The target is the glycine betaine/L-proline ABC transporter ATPase subunit from Enterobacteriaceae.

Target sequence: MQAGDVTDQQPTITVQRSTPLQEAFATMDDNDMRSVTVVDEDGKPLGFVKRREARGATGRCEEMLHTFKVTGKAEENLRVVLSKLYEHNTVWMPIVDEEGRYSGEISQDYIADYLSSGRTRRRLNP

Starting nanobody, numbered sequentially along the chain: QVQLQESGGGLVQAGGSLRLSCAASGRTIEYYSMGWFRKAPGKEREFVAAISSSSGRTYYADSVKGRFAFSRDNAKNTVYLQMNSLKPEDTAVYYCVASYGNFGRYDREVKYQYWGQGTQVTVSS

Structure prediction before any mutation:
């Protein structure tokens, strides 16, 4: 079972590097997200913005990026993804497709939920 | 949140053309990836086309490639699906869909949070 098997069942929302922080906040607020992945023009992940920090902020998403500790690939086995989470002391990571485009995210909770129910949770990044 | 309203469906002879429109309201479509899915009687809903929010790159199912053209008009907050060389197999309800941002795996239904009500396209022999 590959990471892509999990992420192919996820809703996916991103913002662009140039997206105003006010718009990123609205998107996160509308979708009850704590953070949102920022992508370039090709959909490749650059980092993420936190909802709390975007509230009332001016400027563009690229001005408030947080970097990911680790990135996974859709073709990677779930065991490899879990090992990466432990090795990098993180609870979640972005997953990219064969072209490097952001395709979703994985956490220990998402993997456990998927294996027990066959589906991931609808909400992103609690 | 964005609301989507399809129009332009109807009855057309095989070999003919039809242009579907999807007007968006509530938010500008500039930041949304948009797509079309279709549901034919007795078949599962299937991907037809997508257009990315950032690059404006278009993607097509193999069955429609070369015959359908997807375009975006941000000024009118509307996307269009030009359908040429129509076949009876293209008969379906066509759904306009949207999700915020750009991403991979655009041919998966679950990637899109916003769905129109659908417009019927019927292609007769």
């Amino acid at each position: 079972m590959q990471a892509g098997d999990v992420t192919d069942q996820q809703p996916t929302i991103t913002v662009q590097r140039s997206t105003p922080l006010q718009e990123a906040f609205a998107t996160m607020d509308d979708n009850d997200m704590r953070s949102v992945t920022v992508v370039d023009e090709d959909g490749k992940p650059l980092g993420f913005v936190k909802r709390r920090e975007a509230r009332g902020a001016t400027g563009r998403c690229e001005e408030m990026l947080h970097t990911f500790k680790v990135t996974g690939k859709a073709e990677e086995n779930l065991r490899v993804v879990l090992s990466k989470l432990y090795e990098h002391n993180t609870v979640w990571m972005p997953i990219v497709d064969e072209e490097g485009r952001y395709s979703g995210e994985i956490s220990q909770d998402y993997i456990a939920d998927y294996l027990s129910s066959g589906r991931t949770r609808r909400r992103l990044n609690p | 949140q964005v609301q989507l309203q399809e129009s332009g469906g109807g009855l057309v002879q095989a070999g003919g053309s039809l242009r579907l429109s999807c007007a968006a309201s509530g938010r500008t479509i500039e930041y949304y990836s948009m797509g079309w899915f279709r549901k034919a009687p007795g078949k599962e809903r299937e991907f037809v086309a997508a257009i990315s929010s950032s690059s404006g790159r278009t993607y097509y199912a193999d069955s429609v490639k070369g015959r359908f053209a997807f375009s975006r008009d941000n000024a009118k907050n509307t996307v269009y699906l030009q359908m040429n060389s129509l076949k009876p197999e293209d008969t379906a309800v066509y759904y306009c869909v949207a999700s915020y941002g750009n991403f991979g795996r655009y041919d998966r239904e679950v990637k899109y949070q916003y769905w129109g009500q659908g417009t019927q396209v019927t292609v007769s022999s």

All structures and outcomes here are computed predictions, untested by experiment.

## Candidate 1: positions 99 and 106

The verdict on p.Ser99Tyr with p.Tyr106Trp is greatly reduced predicted binding. In the binder's CDR3, Ser99 hydrogen-bonds to the backbone of target Thr12, while Tyr106 only grazes target Arg101. The edited binder has no reliable placement on the target. A ring at 99 may crowd the target backbone, but either edit could be responsible. The starting design remains the incumbent.

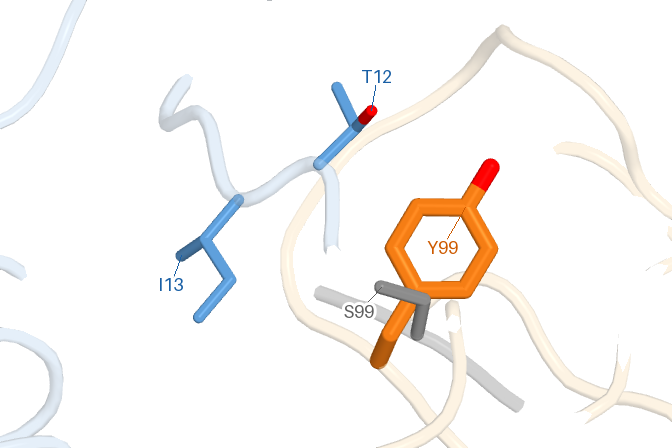
The p.Ser99Tyr edit beside target Thr12 and Ile13, with the old side chain gray, the new one orange and target residues blue. In every panel, a dashed line is a polar contact in that particular model; the discussion ignores those that don't recur across predictions.

## Candidate 2: positions 55 and 101

For the binder in complex with the target, p.Ser55Gly with p.Gly101Lys is predicted to reduce affinity sharply. Both original residues make only faint contact, CDR2 Ser55 with target Glu41 and CDR3 Gly101 with target Thr14, yet no convincing complex emerges. One possibility is that the loop needs glycine's small size or flexibility at 101. Neither edit is kept.

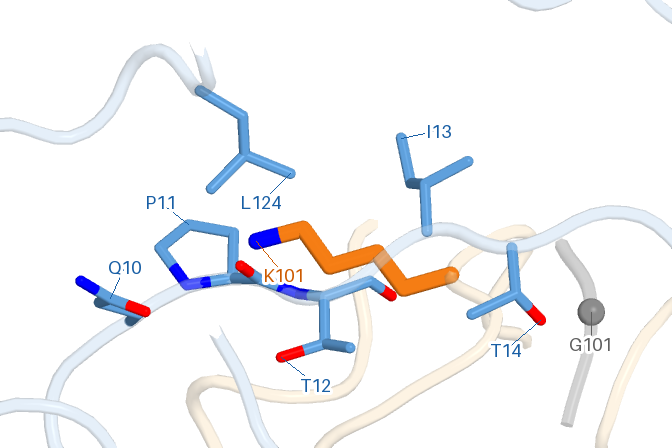
The p.Gly101Lys edit laid onto the earlier pose, near target Gln10 through Thr14.

## Candidate 3: positions 101 and 110

For binding to the target, p.Gly101Asp with p.Val110Ile is predicted to be very harmful. Binder Val110 rests against target Gln9, Gln10 and Pro11 in the incumbent, but the variant's contacts are uncertain. Isoleucine is a conservative replacement, so suspicion falls more on losing Gly101 again, although nothing isolates that edit. The incumbent stands.

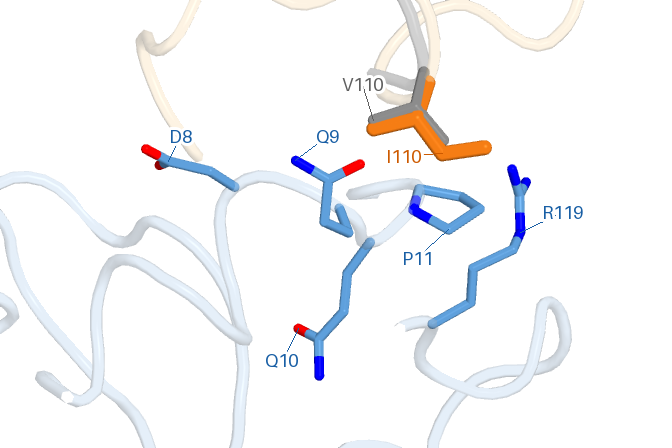
The p.Val110Ile edit laid onto the earlier pose, near target Asp8 through Pro11.

## Candidate 4: positions 54 and 103

Compared with the incumbent, the binder carrying p.Ser54Tyr and p.Phe103Ile shows a loss of predicted affinity. Binder Ser54 hydrogen-bonds to target Gln16 and leans on Glu41; tyrosine instead lies against target Gln16 and Val39 without that bond. Isoleucine preserves the phenylalanine's contact with target Thr12. Elsewhere, binder Tyr59 loses its hydrogen bond to target Arg101, and binder Asn102 releases target Glu41 and Gly43. The new packing may not repay the lost polar contacts, and both edits are dropped.

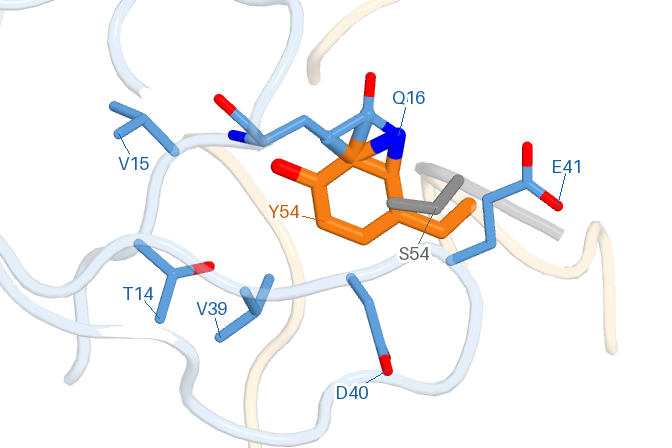
The p.Ser54Tyr edit with target Gln16, Val39 and Glu41.

## Candidate 5: positions 31 and 104

The binder bearing p.Tyr31Asn and p.Gly104Asp falls far below the incumbent in predicted binding. CDR1 Tyr31 skims target Gln16, Thr19, Pro20 and Glu23, and CDR3 Gly104 shares a backbone hydrogen bond with target Tyr102. The variant cannot be placed with confidence. Aspartate might be repelled by nearby target Asp97, and removing the ring at 31 may also cost something. Neither edit advances.

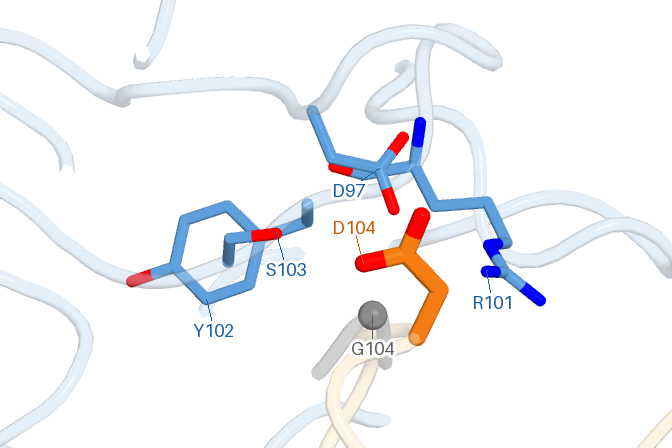
The p.Gly104Asp edit laid onto the earlier pose, among target Asp97, Arg101, Tyr102 and Ser103.

## Candidate 6: position 53

The p.Ser53Ala mutant is expected to bind about as well as the incumbent. Serine and alanine both just brush target Gln16, which suggests the hydroxyl contributes little. Binder Arg108 stops packing against target Asp8, with no evident penalty. The incumbent is unchanged.

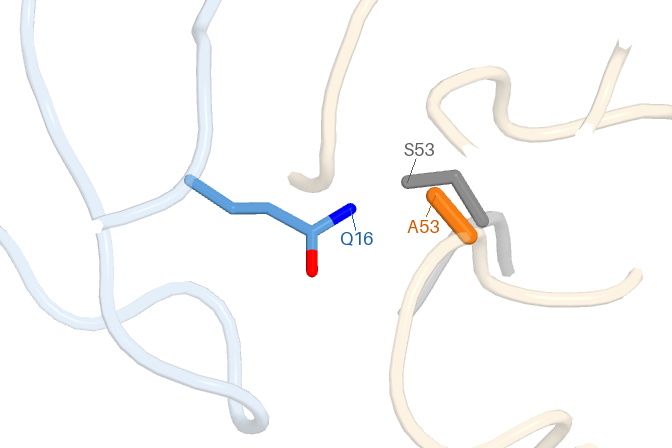
The p.Ser53Ala edit next to target Gln16.

## Candidate 7: positions 33 and 103

The verdict on p.Ser33Ala with p.Phe103Tyr is reduced predicted binding. Binder position 33 has no lasting target contact in either form. At 103, the ring leaves target Thr12 for Val39 and Gly43 and gains a hydrogen bond to target Gln16. Meanwhile, binder Tyr59 and Ser99 lose their hydrogen bonds to target Arg101 and Thr12, respectively. Those losses may outweigh the gains, even though binder Arg57 no longer sits near the like charge of target Arg101. The pair is discarded.

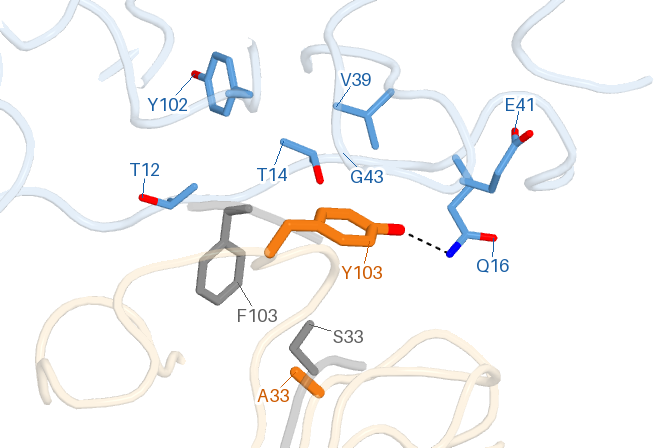
The p.Phe103Tyr and p.Ser33Ala edits with target Thr12, Gln16, Val39 and Gly43.

## Candidate 8: position 113

In the modelled complex, p.Gln113Met is an affinity-reducing change. Binder Gln113 lies against target Ile13, and methionine reaches target Pro11 as well. However, binder Val110 loses its own contact with Pro11, and binder Lys111 trades packing against target Thr12 for a backbone hydrogen bond. The more hydrophobic side chain seems to gain contact at its neighbours' expense, so glutamine stays.

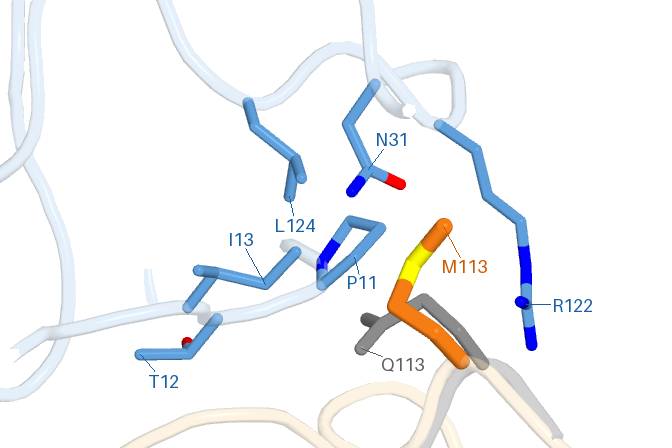
The p.Gln113Met edit beside target Pro11, Thr12 and Ile13.

## Candidate 9: positions 100 and 104

For predicted binding, p.Tyr100Glu with p.Gly104Asp is severely harmful. Binder Tyr100 nestles against target Ile13, Val15, Glu23 and Thr27, hydrogen-bonds to Glu23 and pairs with the Thr14 backbone. The variant yields no dependable binding mode. Glutamate would replace aromatic packing with a negative charge near target Glu23, a plausible penalty, but the aspartate at 104 also appears in candidate 5 and could share the blame. Both are set aside.

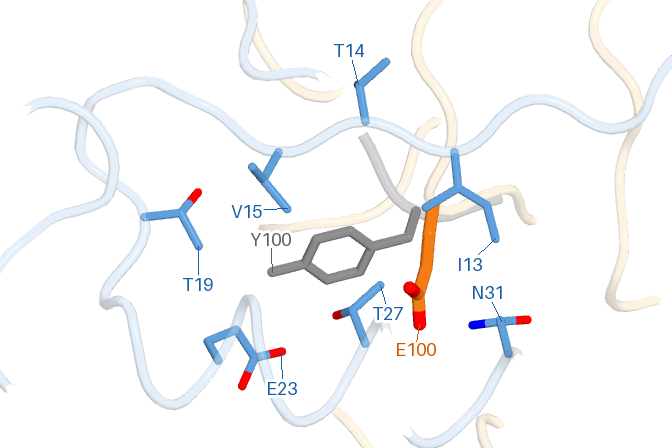
The p.Tyr100Glu edit laid onto the earlier pose, among target Ile13, Val15, Glu23 and Thr27.

## Candidate 10: positions 31 and 53

Compared with the incumbent, the binder carrying p.Tyr31Trp and p.Ser53Ala shows a gain in predicted affinity. Where tyrosine only skims the surface, tryptophan settles against target Gln16, Ser18, Thr19 and Pro20. Binder Ala53 stays in marginal contact with target Gln16 and is neutral alone, so the broader indole ring probably supplies the gain. It comes despite binder Ser54 and Asn102 losing contacts around target Glu41. This candidate becomes the incumbent, with both edits.

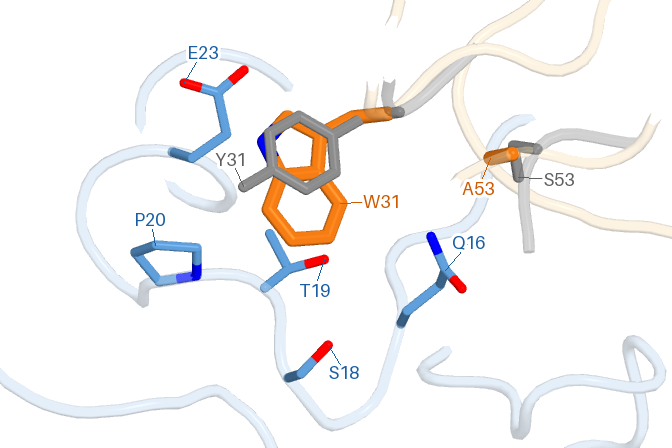
The p.Tyr31Trp and p.Ser53Ala edits with target Gln16, Ser18, Thr19 and Pro20.

## Candidate 11: positions 55 and 104

The binder bearing p.Ser55Arg and p.Gly104Arg is predicted to underperform the incumbent by a wide margin. Binder Ser55 lies at the edge of target Glu41, and Gly104 bonds to the backbone of target Tyr102. Although acidic target residues are near both sites, the arginines produce no trustworthy complex. Bulk at 104 could explain the trouble with both charges, though neither is tested alone. The incumbent holds.

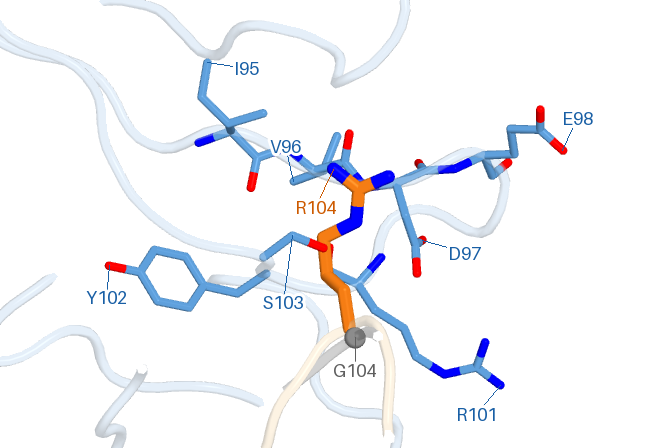
The p.Gly104Arg edit laid onto the earlier pose, near target Asp97, Glu98, Arg101 and Tyr102.

## Candidate 12: positions 108 and 111

The mutant with p.Arg108Gln and p.Lys111Asn is expected to bind far less avidly than the incumbent. Binder Arg108 is only loosely in touch with target Asp8 and Gln9. Binder Lys111, by contrast, hydrogen-bonds to the backbones of target Thr7, Gln10 and Ser103, and both bonds to and rests on Thr12. The variant's placement is unresolved, but asparagine is probably too short to sustain that network. Neither edit is retained.

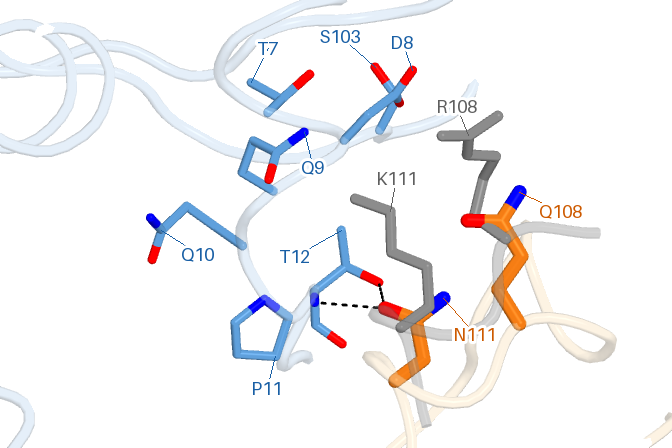
The p.Lys111Asn and p.Arg108Gln edits with target Thr7 through Thr12 and Ser103.

## Candidate 13: position 104

The verdict on p.Gly104Ala is improved predicted binding. Alanine keeps the backbone hydrogen bond to target Tyr102 and adds packing against target Asp97 and Ser103. Along the loop, binder Gly101 gains a backbone bond with target Thr14, Arg108 bonds to target Gln9, and Lys111 meets target Asp8. A methyl group apparently fits where larger, charged groups may not, and it could also steady the loop. The edit joins the incumbent.

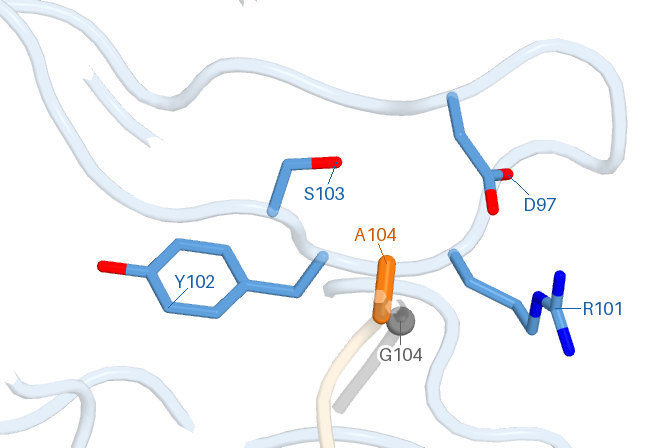
The p.Gly104Ala edit among target Asp97, Arg101, Tyr102 and Ser103.

## Candidate 14: positions 99 and 100

For the binder in complex with the target, p.Ser99Glu with p.Tyr100Asp is computed to be strongly affinity-reducing. In the incumbent, Ser99 bonds to target Thr12, and Tyr100 engages target Thr14, Val15, Glu23 and Thr27. No credible arrangement is found for the variant. Losing the ring and bringing acids toward target Glu23 are likely liabilities, though the edits cannot be separated. Both are rejected.

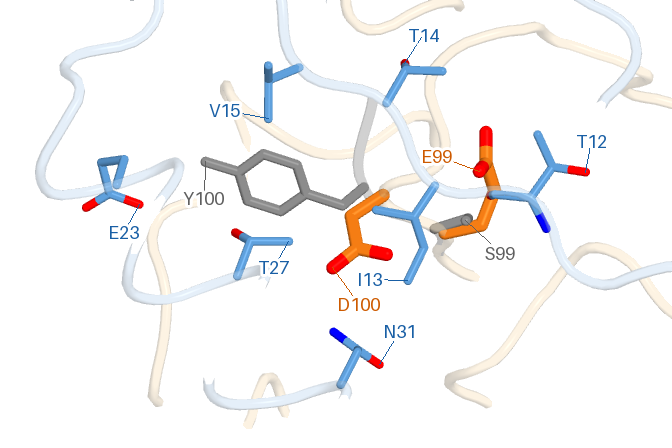
The p.Tyr100Asp and p.Ser99Glu edits with target Thr12 through Val15, Glu23 and Thr27.

## Candidate 15: positions 99 and 102

For binding to the target, p.Ser99Gly with p.Asn102Asp is predicted to be highly beneficial. Glycine gives up the serine's hydrogen bond to target Thr12, while aspartate keeps the asparagine's backbone bond to target Thr14. Binder Tyr100 exchanges target Val15 and Glu23 for packing against Ile13 and Asn31, with a hydrogen bond to the latter. Binder Lys111 loses its bond to target Ser103. Glycine may let the tyrosine reseat, but the contacts do not clearly explain so large a gain, and neither edit is tested alone. Both are carried forward.

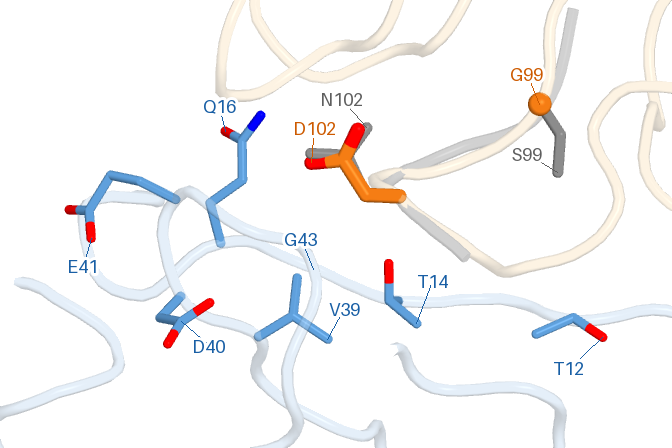
The p.Asn102Asp and p.Ser99Gly edits with target Thr12, Thr14, Gln16 and Glu41.

## The resulting design

The best design overall is candidate 15, which carries p.Tyr31Trp, p.Ser53Ala, p.Ser99Gly, p.Asn102Asp and p.Gly104Ala. It is predicted to bind far better than the starting nanobody, with a confidently modelled interface.

Final sequence: QVQLQESGGGLVQAGGSLRLSCAASGRTIEWYSMGWFRKAPGKEREFVAAISASSGRTYYADSVKGRFAFSRDNAKNTVYLQMNSLKPEDTAVYYCVAGYGDFARYDREVKYQYWGQGTQVTVSS

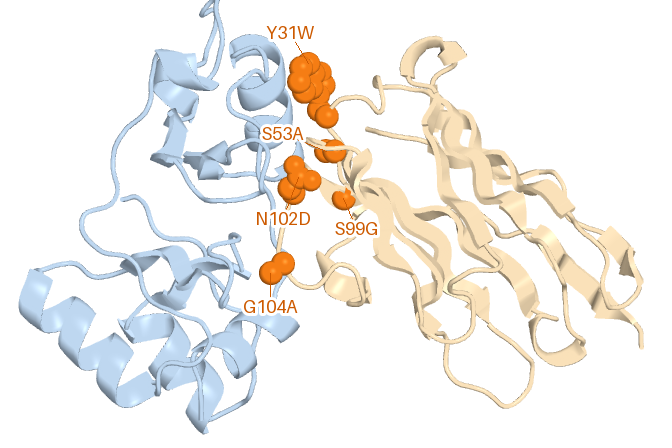
The whole final complex, with the target pale blue, the binder pale orange and side chains that differ from the start as orange spheres.

## What this target wants

The predictions favor a CDR3 that follows target Thr7 through Thr14, with the backbone of binder residues 100 to 102 hydrogen-bonded to Thr14. The best design retains aromatic Tyr100 against target Ile13, Thr27 and Asn31, and the long Lys111 side chain reaching the target backbone. Binder Phe103, Val110 and Gln113 supply the surrounding packing.

Beyond that strip, the models favor tryptophan at binder 31, covering the target loop from Gln16 to Pro20, and alanine at 104, beside target Tyr102 and Ser103. Binder Ser54 bonds to target Gln16. Binder Arg27 forms salt bridges with target Glu23 and Asp30, as binder Arg105 does with target Asp8, though neither arginine is tested by an edit. Glycine at 99 and aspartate at 102 are favored as a pair.

The predictions argue against bulky or charged side chains at binder 99, 101 and 104, acids at 100, a shorter residue at 111, tyrosine at 54, and isoleucine or tyrosine at 103. These cautions come from paired edits, so the blame is provisional. Methionine at 113 is disfavored on its own: extra contact at one position should be weighed against what its neighbours lose.